A surface made largely of asparagine, glycine and serine loops poses a difficult problem in recognition. Its polar groups are already well served by water, and a binder must replace each hydrogen bond it displaces. The site considered here, on a bacterial CHAP domain-containing protein, combined such loops with strands bearing leucines and basic side chains. The binder was a helical miniprotein of 66 residues. All structures and binding effects described here were predicted by computation, and none was measured.

Target sequence: MPYLPQIMTPQKIVDTARKYLGQTEKNNNSGWIDPTFEAKMKAVGWSVGHSWCCYFTELVAVESFAEDADKLQAFKHLFQASCTATYANFSGSSKFKVGKVPKVGTLMVWRLGQGWKGHIGIVEEVGDGWIKTIEGNTNDQGGREGIEVARKRRRYAWTNGPGLNLVGFIYLV

Starting binder: QLTMDDFERSARRLGRPGQLAAFARRYRRSTSRRERKRLFEQIMVSFVASLDDEEQDELYRMRRRR

Folding the sequences together gives this model.
Amino acid sequence: MPYLPQIMTPQKIVDTARKYLGQTEKNNNSGWIDPTFEAKMKAVGWSVGHSWCCYFTELVAVESFAEDADKLQAFKHLFQASCTATYANFSGSSKFKVGKVPKVGTLMVWRLGQGWKGHIGIVEEVGDGWIKTIEGNTNDQGGREGIEVARKRRRYAWTNGPGLNLVGFIYLV
Amino acid sequence: QLTMDDFERSARRLGRPGQLAAFARRYRRSTSRRERKRLFEQIMVSFVASLDDEEQDELYRMRRRR
Repeated sequence: MPYLPQIMTPQKIVDTARKYLGQTEKNNNSGWIDPTFEAKMKAVGWSVGHSWCCYFTELVAVESFAEDADKLQAFKHLFQASCTATYANFSGSSKFKVGKVPKVGTLMVWRLGQGWKGHIGIVEEVGDGWIKTIEGNTNDQGGREGIEVARKRRRYAWTNGPGLNLVGFIYLV
Repeated sequence: QLTMDDFERSARRLGRPGQLAAFARRYRRSTSRRERKRLFEQIMVSFVASLDDEEQDELYRMRRRR
């Protein structure tokens, strides 16, 4: 049997995120209907009252890097609850790269207006002028009840307005 | 600038009237200016992140029409 190198793939990251599609908030930033999912989110540092898009991304990464302790440790050192601070940390890292080109299995980062608040999602698919993501703290395009882990279709555009403005992509592999 | 009423009106227009209910209750019951500011920022990012691109564009157009 030929050896099987131990590598992290973009598909592994996407498949990990897909496991959680439909995980639904009880109330705004107050936990989830599924207590198993809530326990996992608390294990990566989320607590009641906090926004959770970054913590969901961290959960996906922790599970995706489970067999690569060095890369996992580097990820955890750079990753923060603030999405914009996270992007800045990764931008300065030798272990991971950032960029402006969308790729499957990367993290898409936005800033809200010109402030420090932001949003983040995992790139599931790249199309012509659009990107499909899996995101926490959002809802699906079909108007499902409540805030959940959901797919979104996001414009690939560089803006500087009062809403979500694309910052870039964090490459995990 | 956008207000809590703007967010709730947008949610109702989109057929999601309960989406912000717990946030709105906490915001309106708070007597701390710092807590209300933190809650408002959480509400804004959570609600805006729940919108697709066209819905975001519409939300911010509403601000100018008031």

In the starting model, the binder's second helix lay against the target loop around Asn28. Its third helix crossed the target's Leu112, Gly118 and His119, and its fourth met Arg155 and the stretch from Pro162 to Leu164. Each step mutated the parent, meaning the best binder found up to that point.

The first step combined Phe23His with Val48Met, and the variant was predicted to bind much more weakly. In the parent, Phe23 of the second helix lay against the target's Asn28 and Asn29, while Val48 of the third touched Leu112 and Leu164. The variant could not be placed reliably on the target. A more polar ring or a longer aliphatic chain might each have spoiled the fit, but their effects could not be separated.

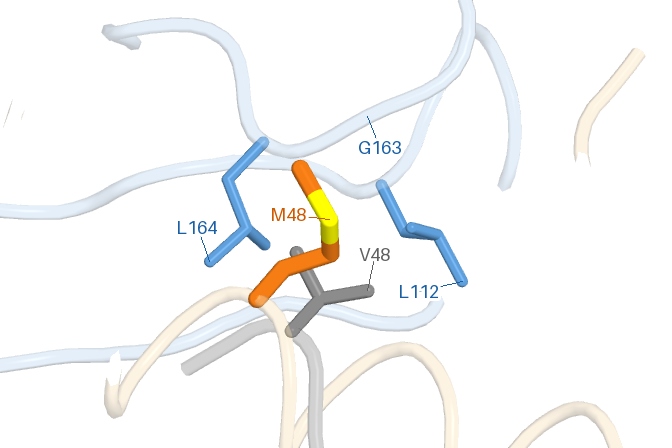
Val48Met near the target's Leu112, Gly163 and Leu164, with the old side chain in gray, the new one in orange and target residues in blue. Only one of the repeated predictions is pictured each time, with dashes for its possible hydrogen bonds; some don't hold up in repeat predictions, and the text doesn't count them.

Asp53Glu, in the fourth helix, gave a far poorer predicted binder. Aspartate had formed a salt bridge with the target's Arg155 and a hydrogen bond to its backbone. Glutamate kept the hydrogen bond and packing but lost the bridge, and the second helix gave up backbone bonds to the target's Asn28. Although contacts appeared elsewhere, the extra methylene seems to have disturbed the binder's seating.

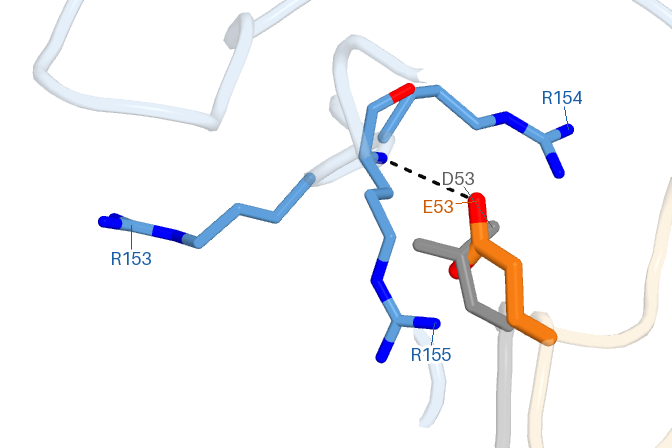
Asp53Glu beside the target's Arg153, Arg154 and Arg155.

With Asp53Ala, the predicted effect was again strongly negative. Alanine could supply neither the charge nor the side-chain hydrogen bond that had engaged the target's Arg155, and no dependable complex emerged. Both the carboxylate and its reach therefore appeared to matter.

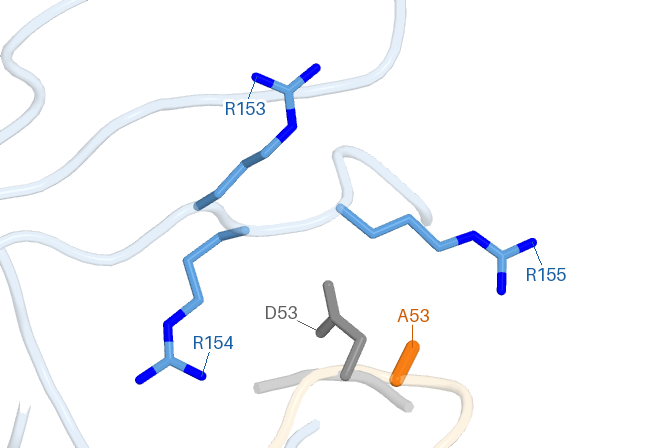
Asp53Ala with the target's Arg153, Arg154 and Arg155.

Leu20Ile and Arg26Lys, made together in the second helix, were predicted to weaken binding. Leu20 had only grazed the target's Asn28, whereas Arg26 had rested on it and hydrogen-bonded to its backbone. Neither replacement held a lasting contact, and the binder's Ala22 and Phe23 lost their backbone bonds to Asn28. Lysine preserves charge without the broad donor surface of a guanidinium group, though the branched isoleucine may also have contributed.

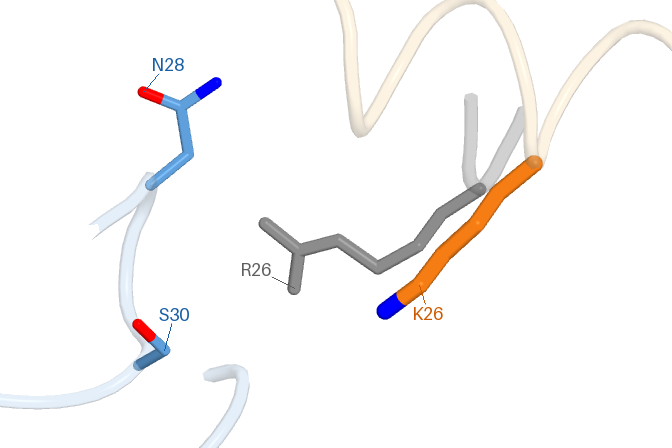
Arg26Lys near the target's Asn28 and Ser30.

Leu20Tyr alone also produced a poorer predicted binder. The aromatic ring reached the target's Asn28 more fully than leucine had, but the binder's Ala22 lost its hold on that residue and Phe23 parted from the target's Asn29. The new packing apparently came at its neighbours' expense.

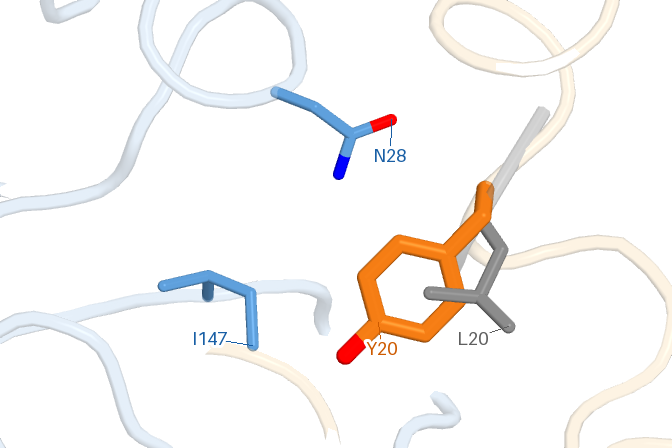
Leu20Tyr alongside the target's Asn28 and Ile147.

The next step, Ala21Ile, was predicted to make binding much weaker. Ala21 had scarcely reached the target's Asn28, and isoleucine made no persistent contact. Yet the binder's Gln19 and Ala22 lost their backbone bonds to Asn28, and Gln19 left the target's Ile147. The effect was presumably indirect, since a β-branched residue suits a helix less well than alanine and could have shifted it.

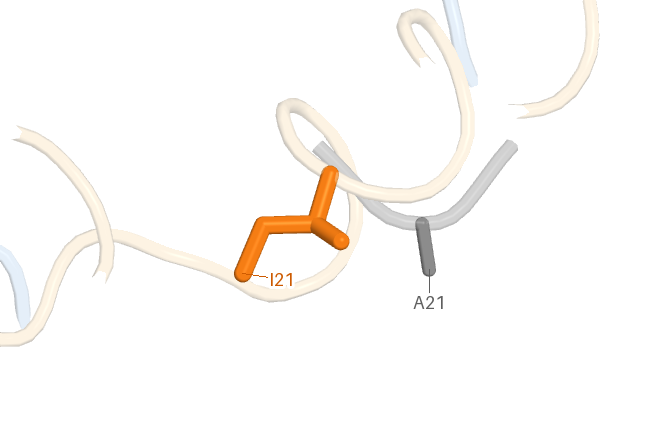
Ala21Ile, with no target residue near enough to be drawn.

For Val48Ala, the predicted effect was large and negative. Valine had sat against the target's Leu112 and Leu164, and with alanine the model found no convincing arrangement of the partners. Removing the methyl branches probably left this hydrophobic patch poorly covered.

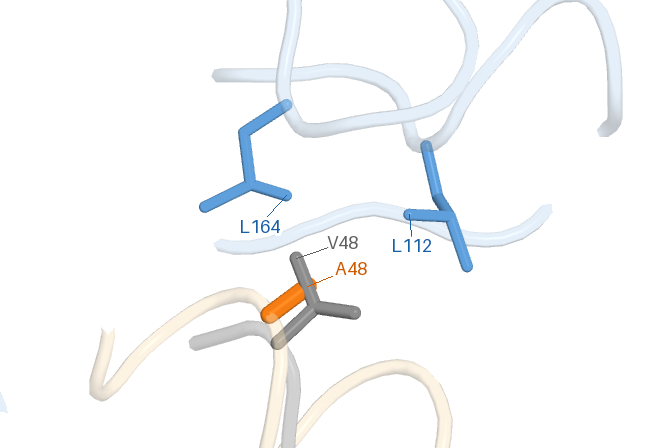
Val48Ala facing the target's Leu112 and Leu164.

Ser50Met, at the end of the third helix, was predicted to bind more weakly. Methionine retained serine's backbone hydrogen bond to the target's Lys152 and added packing against Thr138, Asn139 and Ile147. Meanwhile the binder's Gln19 lost Ile147, bonding instead to the backbone of the target's Arg144, and Ala22 lost its bond to Asn28. The long side chain may have competed for space that Gln19 already used.

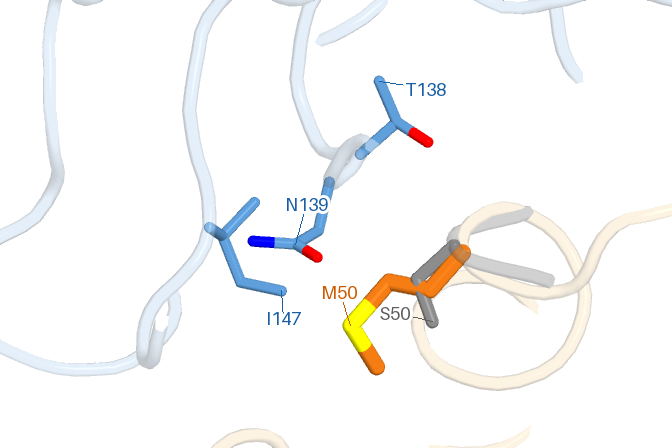
Ser50Met among the target's Thr138, Asn139 and Ile147.

Leu20His yielded a much poorer predicted binder, with no trustworthy bound structure. Leucine's marginal contact with the target's Asn28 did not explain so large a change. Since isoleucine and tyrosine had also appeared in weaker predicted binders, leucine may have served mainly to support the second helix.

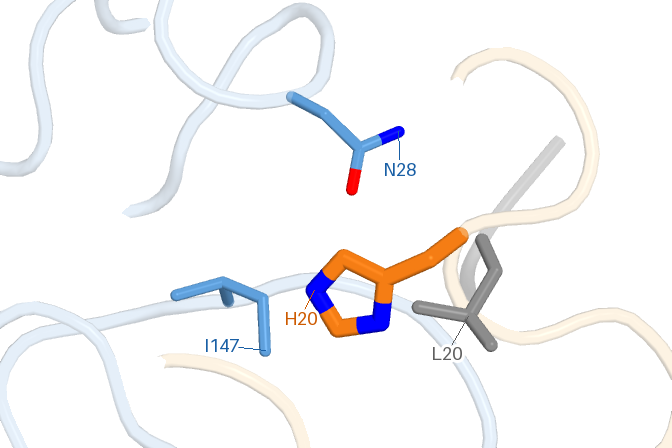
Leu20His near the target's Asn28 and Ile147.

The predicted effect of Arg26Leu was negative. Leucine still touched the target's Asn28 but could not donate arginine's hydrogen bond to its backbone. The binder's Gln19 and Ala22 also lost their bonds to Asn28, despite new packing by other helices. As with lysine, the result suggested that arginine helped steady this edge of the interface.

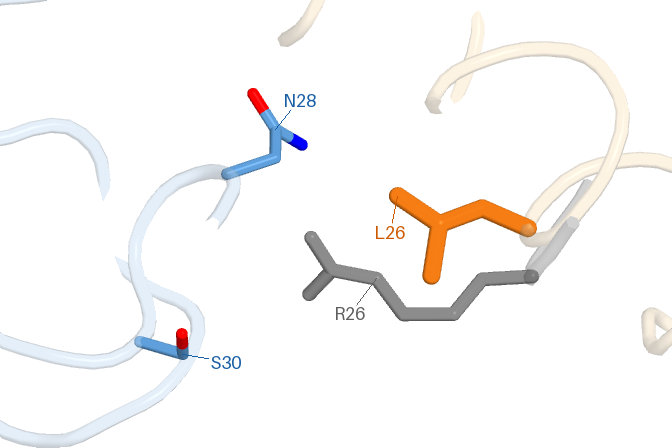
Arg26Leu beside the target's Asn28 and Ser30.

Gln56Ser, in the fourth helix, was predicted to bind far more weakly. Glutamine had both packed against the target's Leu164 and hydrogen-bonded to its backbone. The serine variant had no well-defined binding mode, plausibly because its side chain, although polar, was too short for either task.

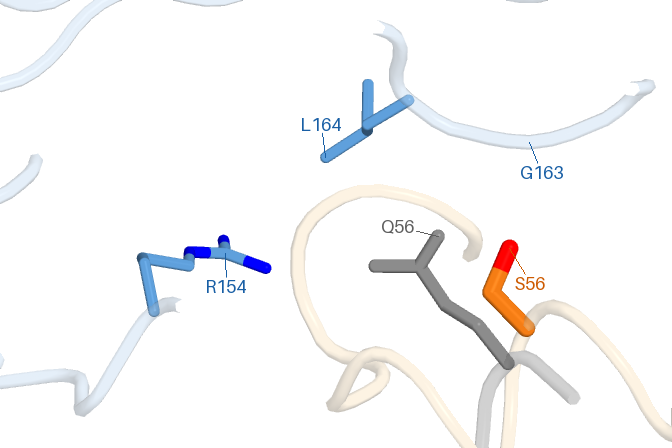
Gln56Ser with the target's Arg154, Gly163 and Leu164.

Pairing Ser50Gly with Asp57Glu had a strongly negative predicted effect. Ser50 had bonded through its backbone to the target's Lys152, and Asp57 had formed a salt bridge with Arg155. The resulting complex was too uncertain to interpret. Glycine might have loosened the end of the third helix, or glutamate might have misplaced the charge on the fourth.

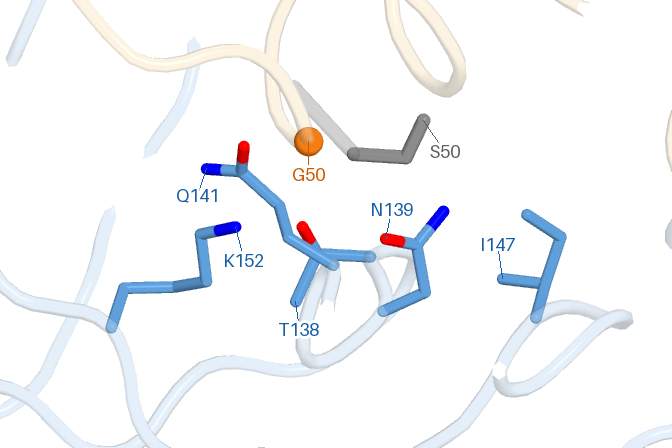
Ser50Gly near the target's Thr138, Asn139, Ile147 and Lys152.

Val48Phe was likewise a far poorer predicted binder. Where valine had fitted against the target's Leu112 and Leu164, the aromatic ring gave no credible docked structure. Taken with alanine, and with the paired methionine variant, this suggested a space that required a particular size and shape as well as hydrophobicity.

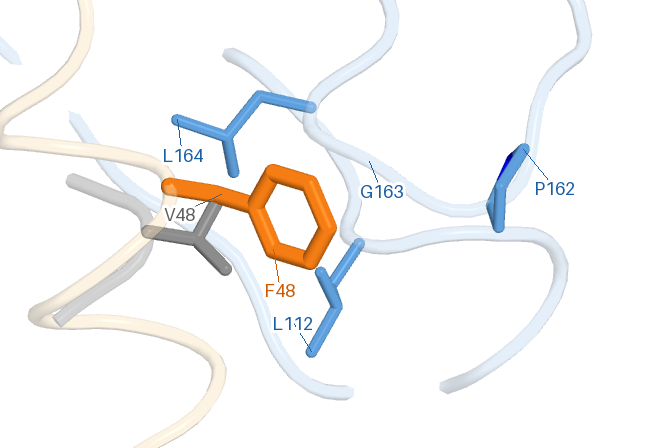
Val48Phe against the target's Leu112, Pro162, Gly163 and Leu164.

Ala49Tyr and Asp57Val together were predicted to bind much more weakly. Ala49 had nestled against the target's His119, with its backbone bonded to Thr138 and Arg154, an approach that probably left little room for tyrosine. Valine, for its part, could not maintain Asp57's salt bridge to the target's Arg155. No reliable complex was obtained, and either mutation could have been responsible.

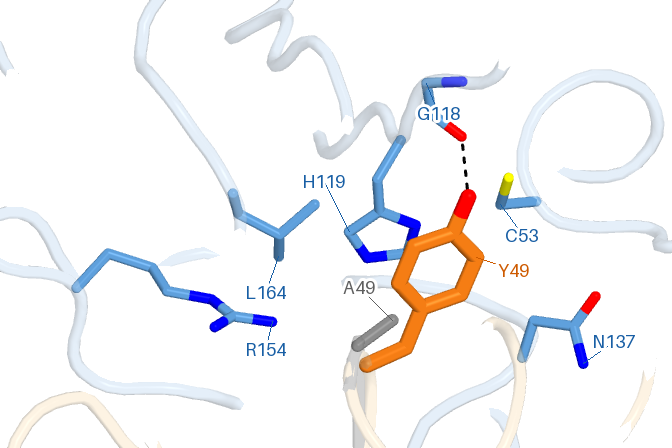
Ala49Tyr amid the target's Gly118, His119, Asn137 and Arg154.

Combining Gln19Ser with Phe23Val also had a large negative predicted effect. Both original residues had bonded through their backbones to the target's Asn28, with Gln19 lying on Ile147 and Phe23 on Asn28 and Asn29. The variant's position on the target was unresolved. The smaller side chains may have withdrawn the packing that supported those bonds, though neither was tested alone.

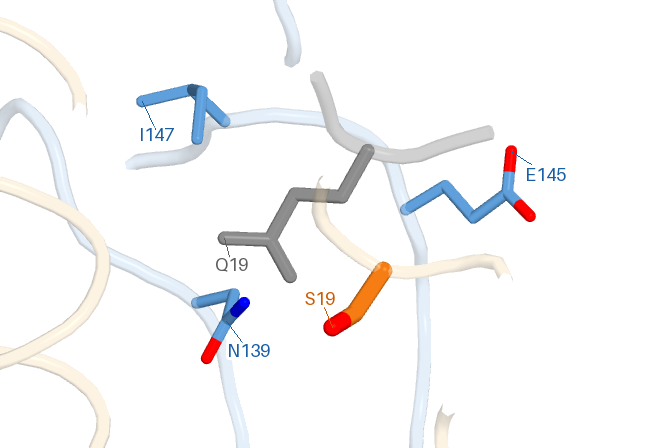
Gln19Ser near the target's Asn139, Glu145 and Ile147.

Ala22Glu with Gln42Glu was predicted to bind more tightly, and the variant became the parent. Glu22 preserved alanine's packing on the target's Asn27 and Asn28 and its backbone bond to Asn28. In the third helix, Gln42 had bonded to the backbone of the target's Gly49, whereas Glu42 engaged the backbone and side chain of the target's Ser51 and formed a salt bridge with Lys117. The binder's Val45 also reached Lys117, and its Ser46 bonded to Ser51. A carboxylate suited these donors and the nearby positive charge, although the gain could be assigned only to the pair.

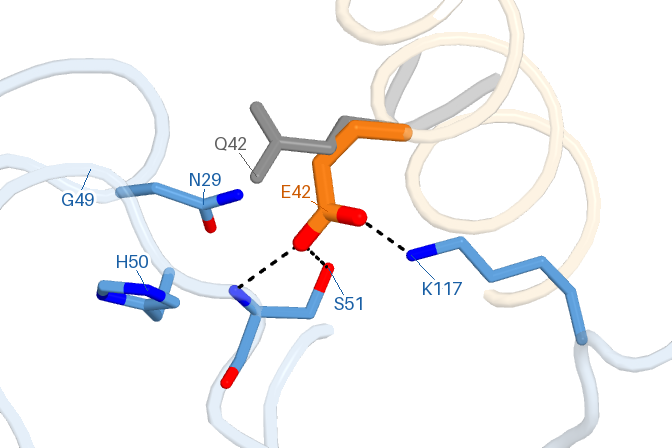
Gln42Glu with the target's Asn29, Gly49, His50, Ser51 and Lys117.

On this parent, Asp53Glu with Tyr60Arg gave a much poorer predicted binder and was not retained. This time Glu53 kept the salt bridge to the target's Arg155 and touched Trp130, but lost aspartate's backbone-mediated hydrogen bonds to Arg155. Tyr60 had lain across the target's Pro162 and Gly163. Arginine kept the packing and backbone bond at Pro162 and added a bond to Leu164, but left Gly163 and brought positive charge close to Arg155. The binder's Gln19 and Glu22 also lost their bonds to Asn28. Repulsion may have contributed, but Asp53Glu alone had already been strongly unfavorable in the earlier prediction.

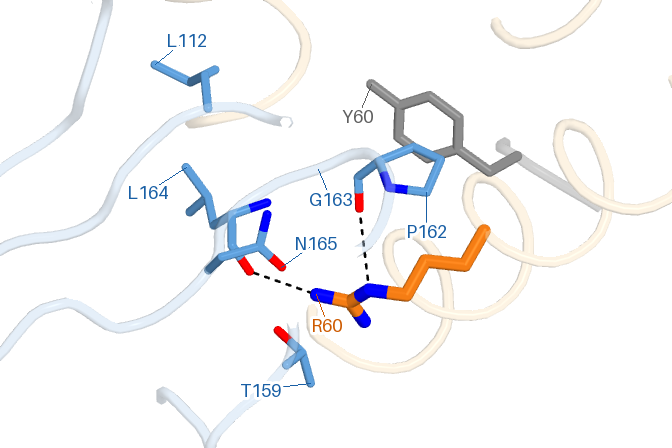
Tyr60Arg near the target's Leu112, Pro162, Gly163 and Leu164.

Ser46Asn, in the third helix, had a positive predicted effect and was kept. Serine had hydrogen-bonded only to the target's Ser51, while asparagine maintained that bond and also reached Asn29 and Asn137. Its longer amide side chain, able to donate and accept, apparently linked separate target loops that the hydroxyl could not span.

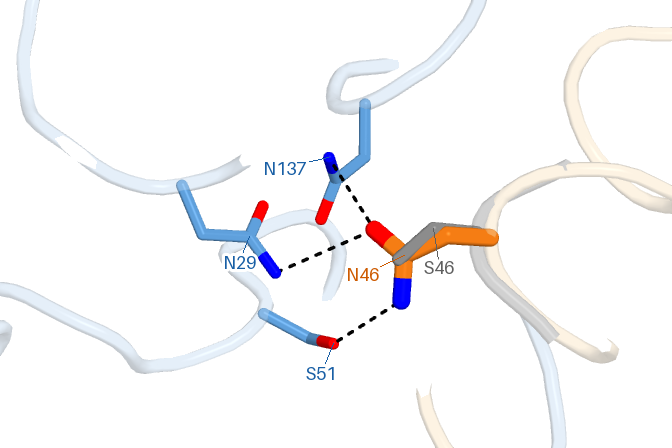
Ser46Asn among the target's Asn29, Ser51 and Asn137.

The best design thus carried Ala22Glu, Gln42Glu and Ser46Asn. It was a far better predicted binder than the starting sequence, and its interface was modelled with confidence.

Final binder: QLTMDDFERSARRLGRPGQLAEFARRYRRSTSRRERKRLFEEIMVNFVASLDDEEQDELYRMRRRR

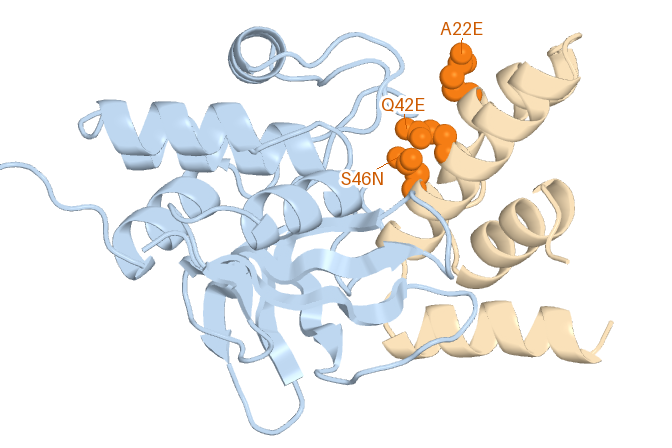
The final complex, with the target in pale blue, the binder in pale orange and side chains that differ from the start as orange spheres.

The predictions favored a closely fitted third helix, with valine at binder position 48 against the target's Leu112 and Leu164 and, less certainly, small residues at 49 and 50, where the backbone met the target. Along the same helix they favored an amide at 46 among the target's Asn29, Ser51 and Asn137, and a carboxylate at 42 facing Ser51 and Lys117, the latter tested only together with Glu22. On the fourth helix, they favored the short acid Asp53 at the target's Arg155 and the long amide Gln56 at Leu164. The binder's Asp57 and Tyr60 completed that face, although both were varied only in pairs.

On the second helix, the models favored keeping the backbone of Gln19, Glu22 and Phe23 bonded to the target's Asn28. Leu20, Ala21 and Arg26 seemed to support this arrangement, even though none was among the final model's principal contacts. The changes to avoid, on these predictions, were resizing Val48, lengthening or neutralizing Asp53, shortening Gln56, possibly placing a cation near the target's Arg155, and adding bulk that gained local packing while loosening the hold on Asn28.